The target is a symmetrical bis(5'-nucleosyl)-tetraphosphatase from Veillonellaceae: MCTQEINERIRQELQQSLSPRRYRHTLGVASAARRLALANGAAADKAETAGLLHDAAKELPLPDMQRLAVQEYGRTLPETIFRTASLLHGYAATTIARERYQIDDDDILKAIAHHTTGAAAMGLLEKIVFMADYIEENRDFEGVETLREITARSLDEGVLAGYDMTILHLLEQHKTIYAGTVTNRNAHLLQMRSQGGRD

The starting binder is a nanobody: QVQLVESGGGLVQPGGSLRLSCVASGFTVSSAGMNWFRQAPGKEREFVAGVKENSDITYYADSVKGRFTVSRDDAKNTVYLQMNSLKPEDTGVYYCKRVDWELALSLWGQGTQVTVSS

The two are predicted to dock like this:
Amino acid sequence: MCTQEINERIRQELQQSLSPRRYRHTLGVASAARRLALANGAAADKAETAGLLHDAAKELPLPDMQRLAVQEYGRTLPETIFRTASLLHGYAATTIARERYQIDDDDILKAIAHHTTGAAAMGLLEKIVFMADYIEENRDFEGVETLREITARSLDEGVLAGYDMTILHLLEQHKTIYAGTVTNRNAHLLQMRSQGGRD
Amino acid sequence: QVQLVESGGGLVQPGGSLRLSCVASGFTVSSAGMNWFRQAPGKEREFVAGVKENSDITYYADSVKGRFTVSRDDAKNTVYLQMNSLKPEDTGVYYCKRVDWELALSLWGQGTQVTVSS
Repeated sequence: MCTQEINERIRQELQQSLSPRRYRHTLGVASAARRLALANGAAADKAETAGLLHDAAKELPLPDMQRLAVQEYGRTLPETIFRTASLLHGYAATTIARERYQIDDDDILKAIAHHTTGAAAMGLLEKIVFMADYIEENRDFEGVETLREITARSLDEGVLAGYDMTILHLLEQHKTIYAGTVTNRNAHLLQMRSQGGRD
Repeated sequence: QVQLVESGGGLVQPGGSLRLSCVASGFTVSSAGMNWFRQAPGKEREFVAGVKENSDITYYADSVKGRFTVSRDDAKNTVYLQMNSLKPEDTGVYYCKRVDWELALSLWGQGTQVTVSS
């Protein structure tokens, strides 16, 4: 089954399993991920697949997300991720991708897993889906147009801005910050400095 | 080469014990999440027990709590599963799995058969 046939099957099945609002967001992410992939020299069909599946587990109860995540990761995930549905659903969706759709491509699976938390050493497809989730056409939060402009000029600058916006938002709301977000943000910043020349 | 090799399976009577070993090469077992899964005929693989990286924190499926113990011997680069009070329901192929959740990568061993029958 070719990538286009797999993506069409995914769209049809997600339409039946997700709320209309979540499905619309999912299509937006898939479309944004495809465009970012074309602009940045990544495999557009893989970016679309990861975008379609990124929230496949989003509307499941936490215990169901946990059962899915254990199938792929055992009990290795940090307890903060494992107990927090908003952090866990990407990892849970990797089981859906592998078991239901026979997706074994590590780049696709990484992009799904890390789309919320980021990771210390994200590859190109991971960065694309991470940003597509922030900037897809249906997003209308304050600052989204600035984030779209930054990302259009530089994917790496977009990723940094995305981490920073999340951290600033959580601080303003006096909410708990997942420490891994800070660690991942710093790793990304240091990667950018090493690529951009020197001290 | 990064490899996991399970051993120690066999045929045992109900109530018996077995100790499974998972010998790792190409990485240090303490640096990764190490997990045991099992698969009975016609069923999905299911989590059995695990030990977290860089710690002695362990987890168990409800079906094996109090009967199975997972442990790690860093000197031998080996993970063990001590299985006591075995039941026919414990029959299956037991797999060792290394998980790197930050890289979203995993490695399976080839498995070792455990058969519990009278």

The site centres on target residues Val70 to Glu79, where a helix runs into a loop, with Ile81, Tyr91, Lys110 and His114 nearby. Numbering is sequential along each chain, with no antibody scheme. Every structure and outcome here is computed, and nothing has been measured. Each mutant alters the template, the best nanobody so far, and is compared with it.

## Gly33 and Tyr59

Would a mutant with Gly33 to Asp and Tyr59 to Glu lose grip on the target? Yes, its predicted grip loosens, and no reliable complex emerges. In the template, Gly33 grazes the target's Thr76, while Tyr59 rests against its Arg75 and hydrogen-bonds to its Glu79. Glutamate might repel Glu79, but either mutation could be responsible.

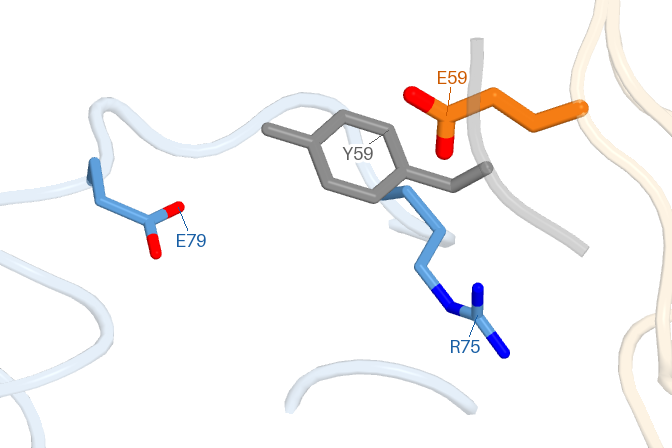
Tyr59 to Glu beside Arg75 and Glu79, with the old side chain gray, the new one orange and target residues blue. Each close-up shows one of several predicted models, with close polar atoms joined by dashes; some don't hold up in repeat predictions, and the text doesn't count them.

## Lys52 and Val99

How is binding affected by Lys52 to Val with Val99 to His? Very negatively, in the prediction, with no dependable placement. Valine cannot reproduce Lys52's hydrogen bond to the target's Leu77 backbone. Histidine is larger and more polar than Val99, which nestles against the target's Tyr73 and Thr76. Both could matter.

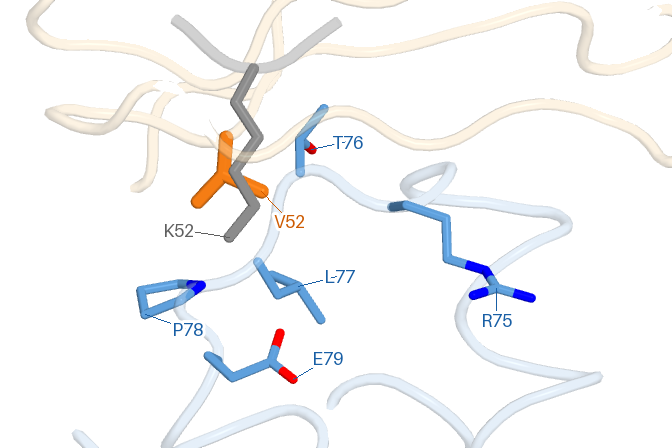
Lys52 to Val beside target residues Arg75 to Glu79.

## Leu103 and Leu105

Is Leu103 to Asn with Leu105 to Ile affinity-enhancing, affinity-reducing or neutral? It is predicted to be enhancing, and becomes the template. Position 103 only brushes the target's Lys110 and His114, before and after, while 105 gives up its contact with the target's Asp106. The nanobody's Asn35 gains a hydrogen bond to the target's Thr76, so the benefit may be indirect.

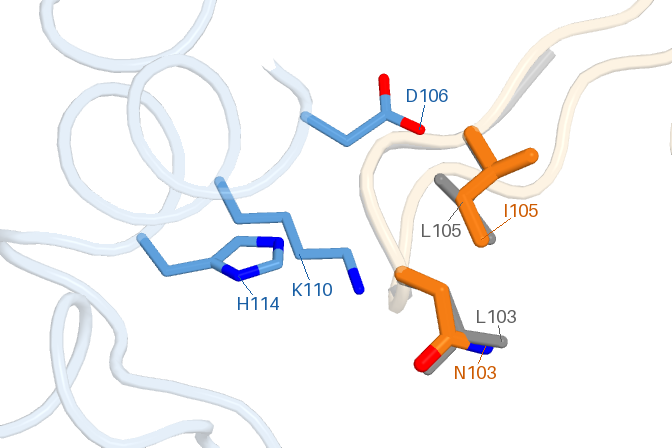
Leu103 to Asn and Leu105 to Ile near the target's Asp106, Lys110 and His114.

## Lys52 and Lys97

What do Lys52 to Phe and Lys97 to Arg do to affinity? They sharply reduce the predicted affinity, leaving the binding mode uncertain. In this template Lys52 skims the target's Thr76 to Pro78, and Lys97 hydrogen-bonds to its Glu72 backbone. Either a rigid ring or arginine's broader tip may fit poorly.

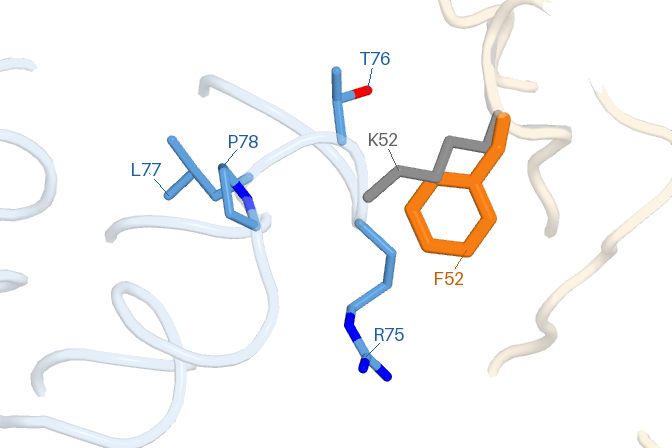
Lys52 to Phe, laid onto the earlier pose, beside target residues Arg75 to Pro78.

## Ser106

Does the Ser106 to Thr mutant bind less or more avidly than the template? More avidly, by prediction, so it is carried forward. Both side chains make only glancing contact with the target's Glu72 and Arg98. Elsewhere, the nanobody's Arg45 backbone and Lys97 gain hydrogen bonds to the target's Gln71, hinting at a small shift in seating.

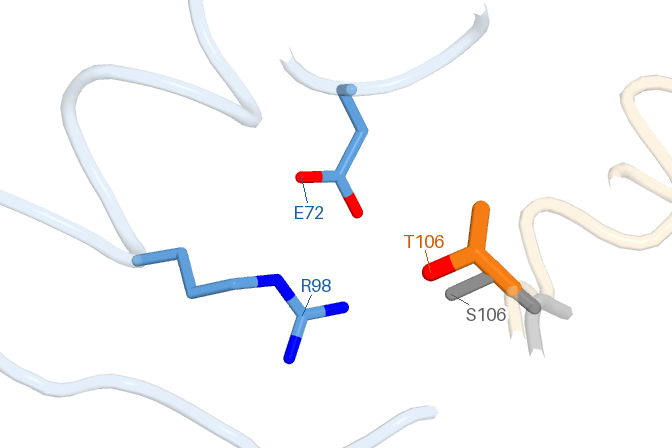
Ser106 to Thr near the target's Glu72 and Arg98.

## Gly33 and Asn35

Do Gly33 to Leu and Asn35 to Leu reduce binding? Yes, modelled binding falls steeply, and no trustworthy complex forms. Asn35 hydrogen-bonds to the target's Arg75 backbone and Thr76, which a leucine side chain cannot do. Leucine at 33 may also crowd Thr76.

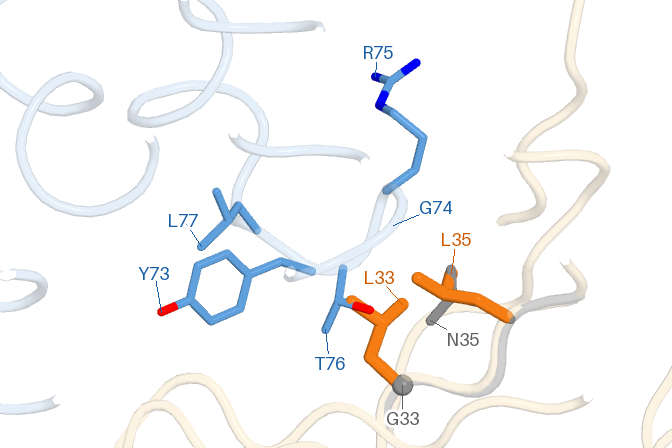
Asn35 to Leu and Gly33 to Leu, laid onto the earlier pose, beside target residues Tyr73 to Leu77.

## Val99

Would Val99 to Tyr cost the nanobody its grip? Yes, the predicted grip loosens greatly, with no convincing placement. Valine fits against the target's Tyr73 and Thr76, probably in too small a space for an aromatic ring.

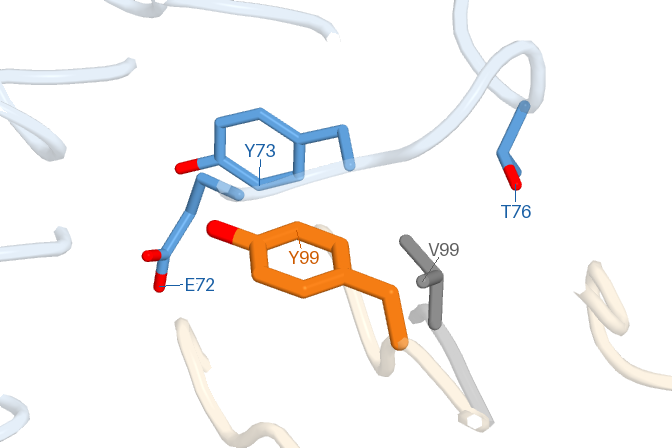
Val99 to Tyr, laid onto the earlier pose, near the target's Glu72, Tyr73 and Thr76.

## Asn35

How does Asn35 to His affect binding? The predicted effect is strongly negative, and the docking becomes uncertain. Histidine can form hydrogen bonds, but its ring presumably cannot meet the target's Arg75 backbone and Thr76 as asparagine's compact amide does.

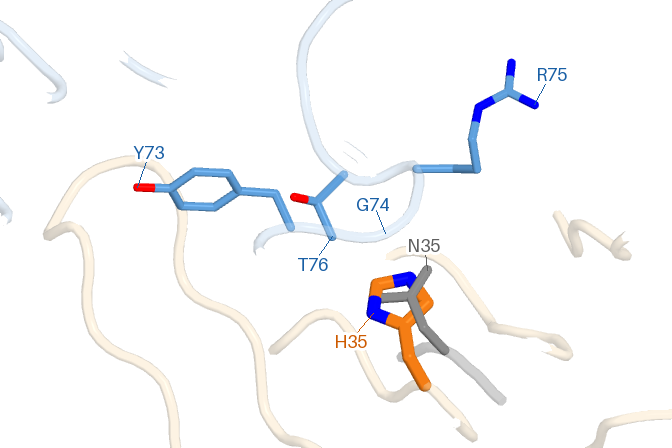
Asn35 to His beside target residues Tyr73 to Thr76.

## Asn35 again

Where does Asn35 to Trp fall: enhancing, reducing or neutral? It is computed to be strongly affinity-reducing, again without a credible complex. The bulky indole replaces the amide that bonds to the target's Arg75 and Thr76, and likely obstructs that loop.

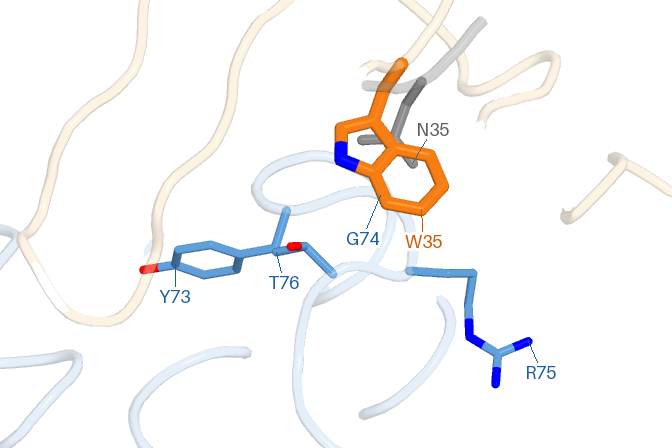
Asn35 to Trp beside target residues Tyr73 to Thr76.

## Another residue at 35

What does Asn35 to Thr do to affinity? It greatly lowers the predicted affinity. Threonine merely grazes the target's Thr76, and asparagine's hydrogen bonds vanish. The nanobody's Phe37, Lys52 and Tyr59 also lose interactions with the target's Gly74, Leu77 and Glu79, respectively. Being small and polar is apparently insufficient without the amide's reach and geometry.

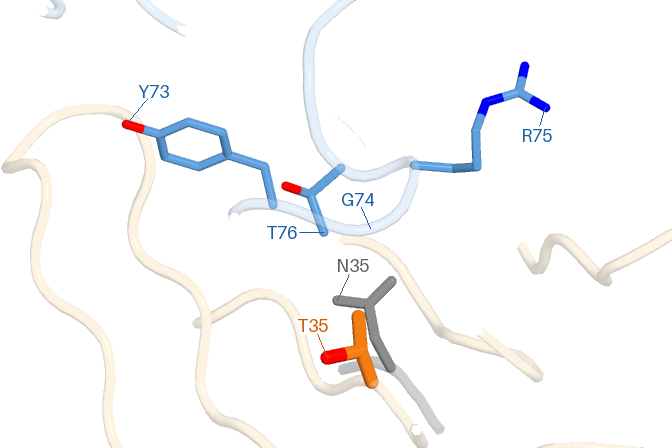
Asn35 to Thr beside target residues Tyr73 to Thr76.

## Glu102

Is the target bound less or more avidly after Glu102 to Gln? More avidly, the prediction says, and this becomes the template. Glu102's backbone hydrogen-bonds to the target's His114, whereas Gln102 just brushes His114 and Ala119. The contacts do not explain the gain, though shedding a charge may help.

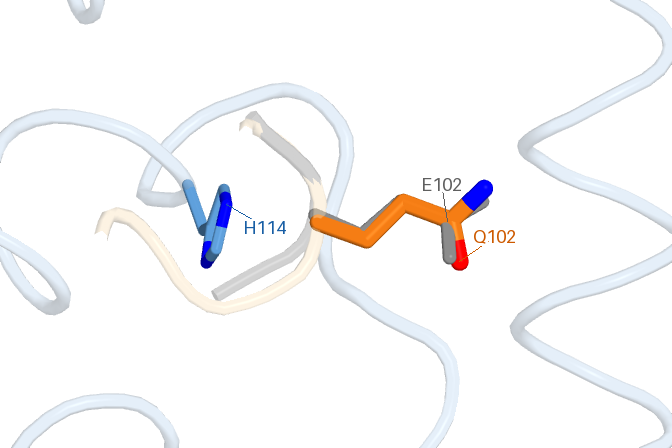
Glu102 to Gln near the target's His114.

## Gly33 and Gln102

Does Gly33 to Ala with Gln102 to Glu reduce binding? Yes, predicted binding drops sharply. Position 102 stays in light contact with the target's His114 and Ala119, but regains the less favored glutamate. Ala33 presses against the target's Thr76, while the nanobody's Asn35, Phe37 and Lys52 lose interactions with that loop. Even a methyl group may displace it, though this mutant mixes both effects.

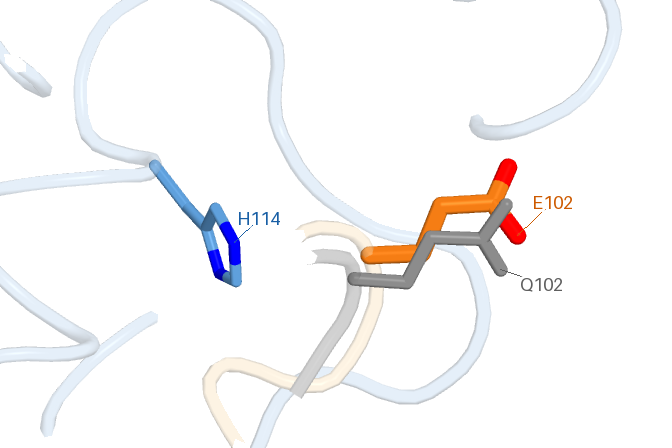
Gln102 to Glu near the target's His114.

## Tyr59 and Thr106

Would Tyr59 to Asn with Thr106 to Phe loosen the grip? No, the predicted grip tightens, and both mutations enter the template. Asn59 keeps contact with the target's Arg75 but gives up Glu79. Phe106 lies against the target's Glu72 and Tyr73, where threonine made little contact. The nanobody's Lys52 now meets Glu79 and hydrogen-bonds to the Arg75 backbone, despite nearing that residue's positive charge, while Lys97 loses its bond to the target's Gln71. The credit cannot be divided between the mutations.

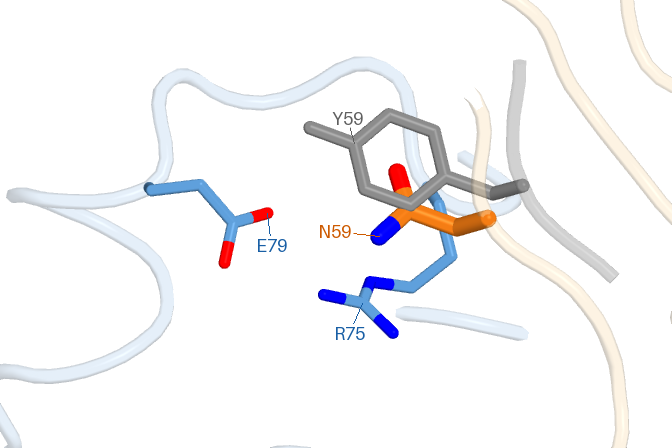
Tyr59 to Asn beside the target's Arg75 and Glu79.

## Phe106

How is binding affected by Phe106 to Gln? Negatively, according to the prediction. Glutamine hydrogen-bonds to the target's Glu72, both side chain and backbone, but abandons Tyr73. The nanobody's Lys52 also loses its bond to the target's Arg75 backbone. The ring's broad contact seems worth more here than added hydrogen bonds.

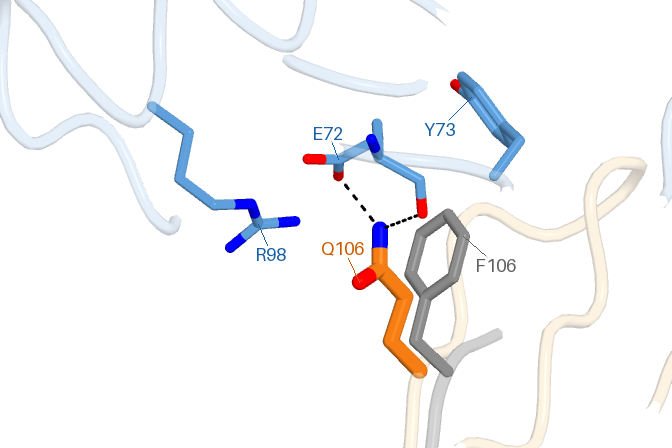
Phe106 to Gln near the target's Glu72, Tyr73 and Arg98.

## Val99 again

Does Val99 to Thr count as enhancing, reducing or neutral? It is predicted to be strongly affinity-reducing. Threonine has nearly valine's shape and still contacts the target's Tyr73 and Thr76, so the contacts offer no explanation. Burying a hydroxyl in place of a methyl is a plausible cost.

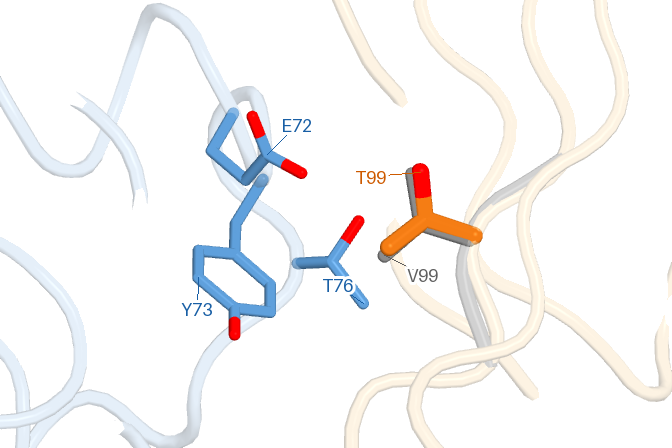
Val99 to Thr near the target's Glu72, Tyr73 and Thr76.

## Asn35 and Asn59

What do Asn35 to Leu and Asn59 to Gln do to affinity? They lower the computed affinity markedly. Gln59 still touches the target's Arg75, while Leu35 trades hydrogen bonds for contact with its Tyr73 and Gly74. The nanobody's Lys97 gains a salt bridge to the target's Glu72, but Phe37 and Phe47 lose contact with the target's Gly74 and Arg75, respectively. The other mutants at 35 make leucine the likelier cause.

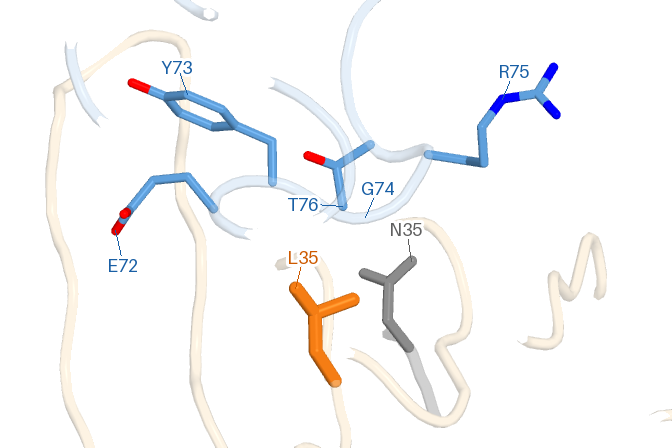
Asn35 to Leu beside target residues Glu72 to Thr76.

## What the target wants

The best design carries Tyr59 to Asn, Glu102 to Gln, Leu103 to Asn, Leu105 to Ile and Ser106 to Phe. It is predicted to bind far better than the start, with a confidently modelled interface: QVQLVESGGGLVQPGGSLRLSCVASGFTVSSAGMNWFRQAPGKEREFVAGVKENSDITNYADSVKGRFTVSRDDAKNTVYLQMNSLKPEDTGVYYCKRVDWQNAIFLWGQGTQVTVSS

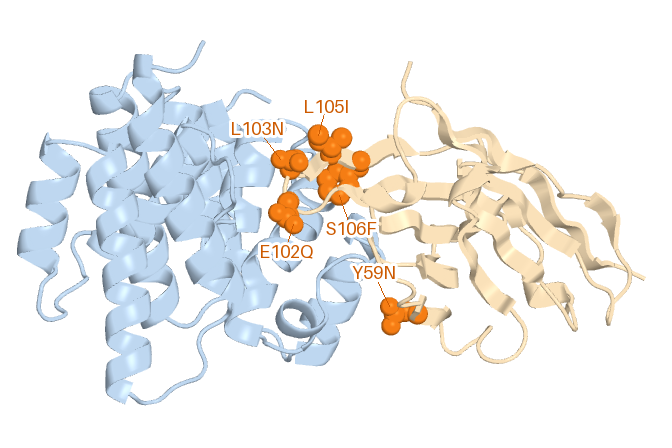
The final complex, with the target pale blue, the nanobody pale orange and side chains that differ from the start as orange spheres.

The predictions favor a nanobody that cradles the target's Val70 to Glu79 stretch. Asn35 supplies an amide for the target's Arg75 backbone and Thr76, and Val99 a small nonpolar surface for its Tyr73 and Thr76. Lys52 and Lys97 reach the target's backbone, with Lys52 also forming a salt bridge to its Glu79, though both lysines were only changed in paired mutations.

Aromatic rings provide broad contact. Phe106 covers the target's Glu72 and Tyr73, and Phe37 and Phe47 meet the region around its Gly74. Trp101 spans the target's Tyr73, Thr76 to Pro78, Ile81 and Tyr91. Those last three nanobody positions remain untested.

The predictions also favor neutral glutamine over glutamate at 102 and, more tentatively, glycine at 33. They argue against replacing Asn35, adding bulk or polarity at 99, or trading the ring at 106 for glutamine's hydrogen bonds.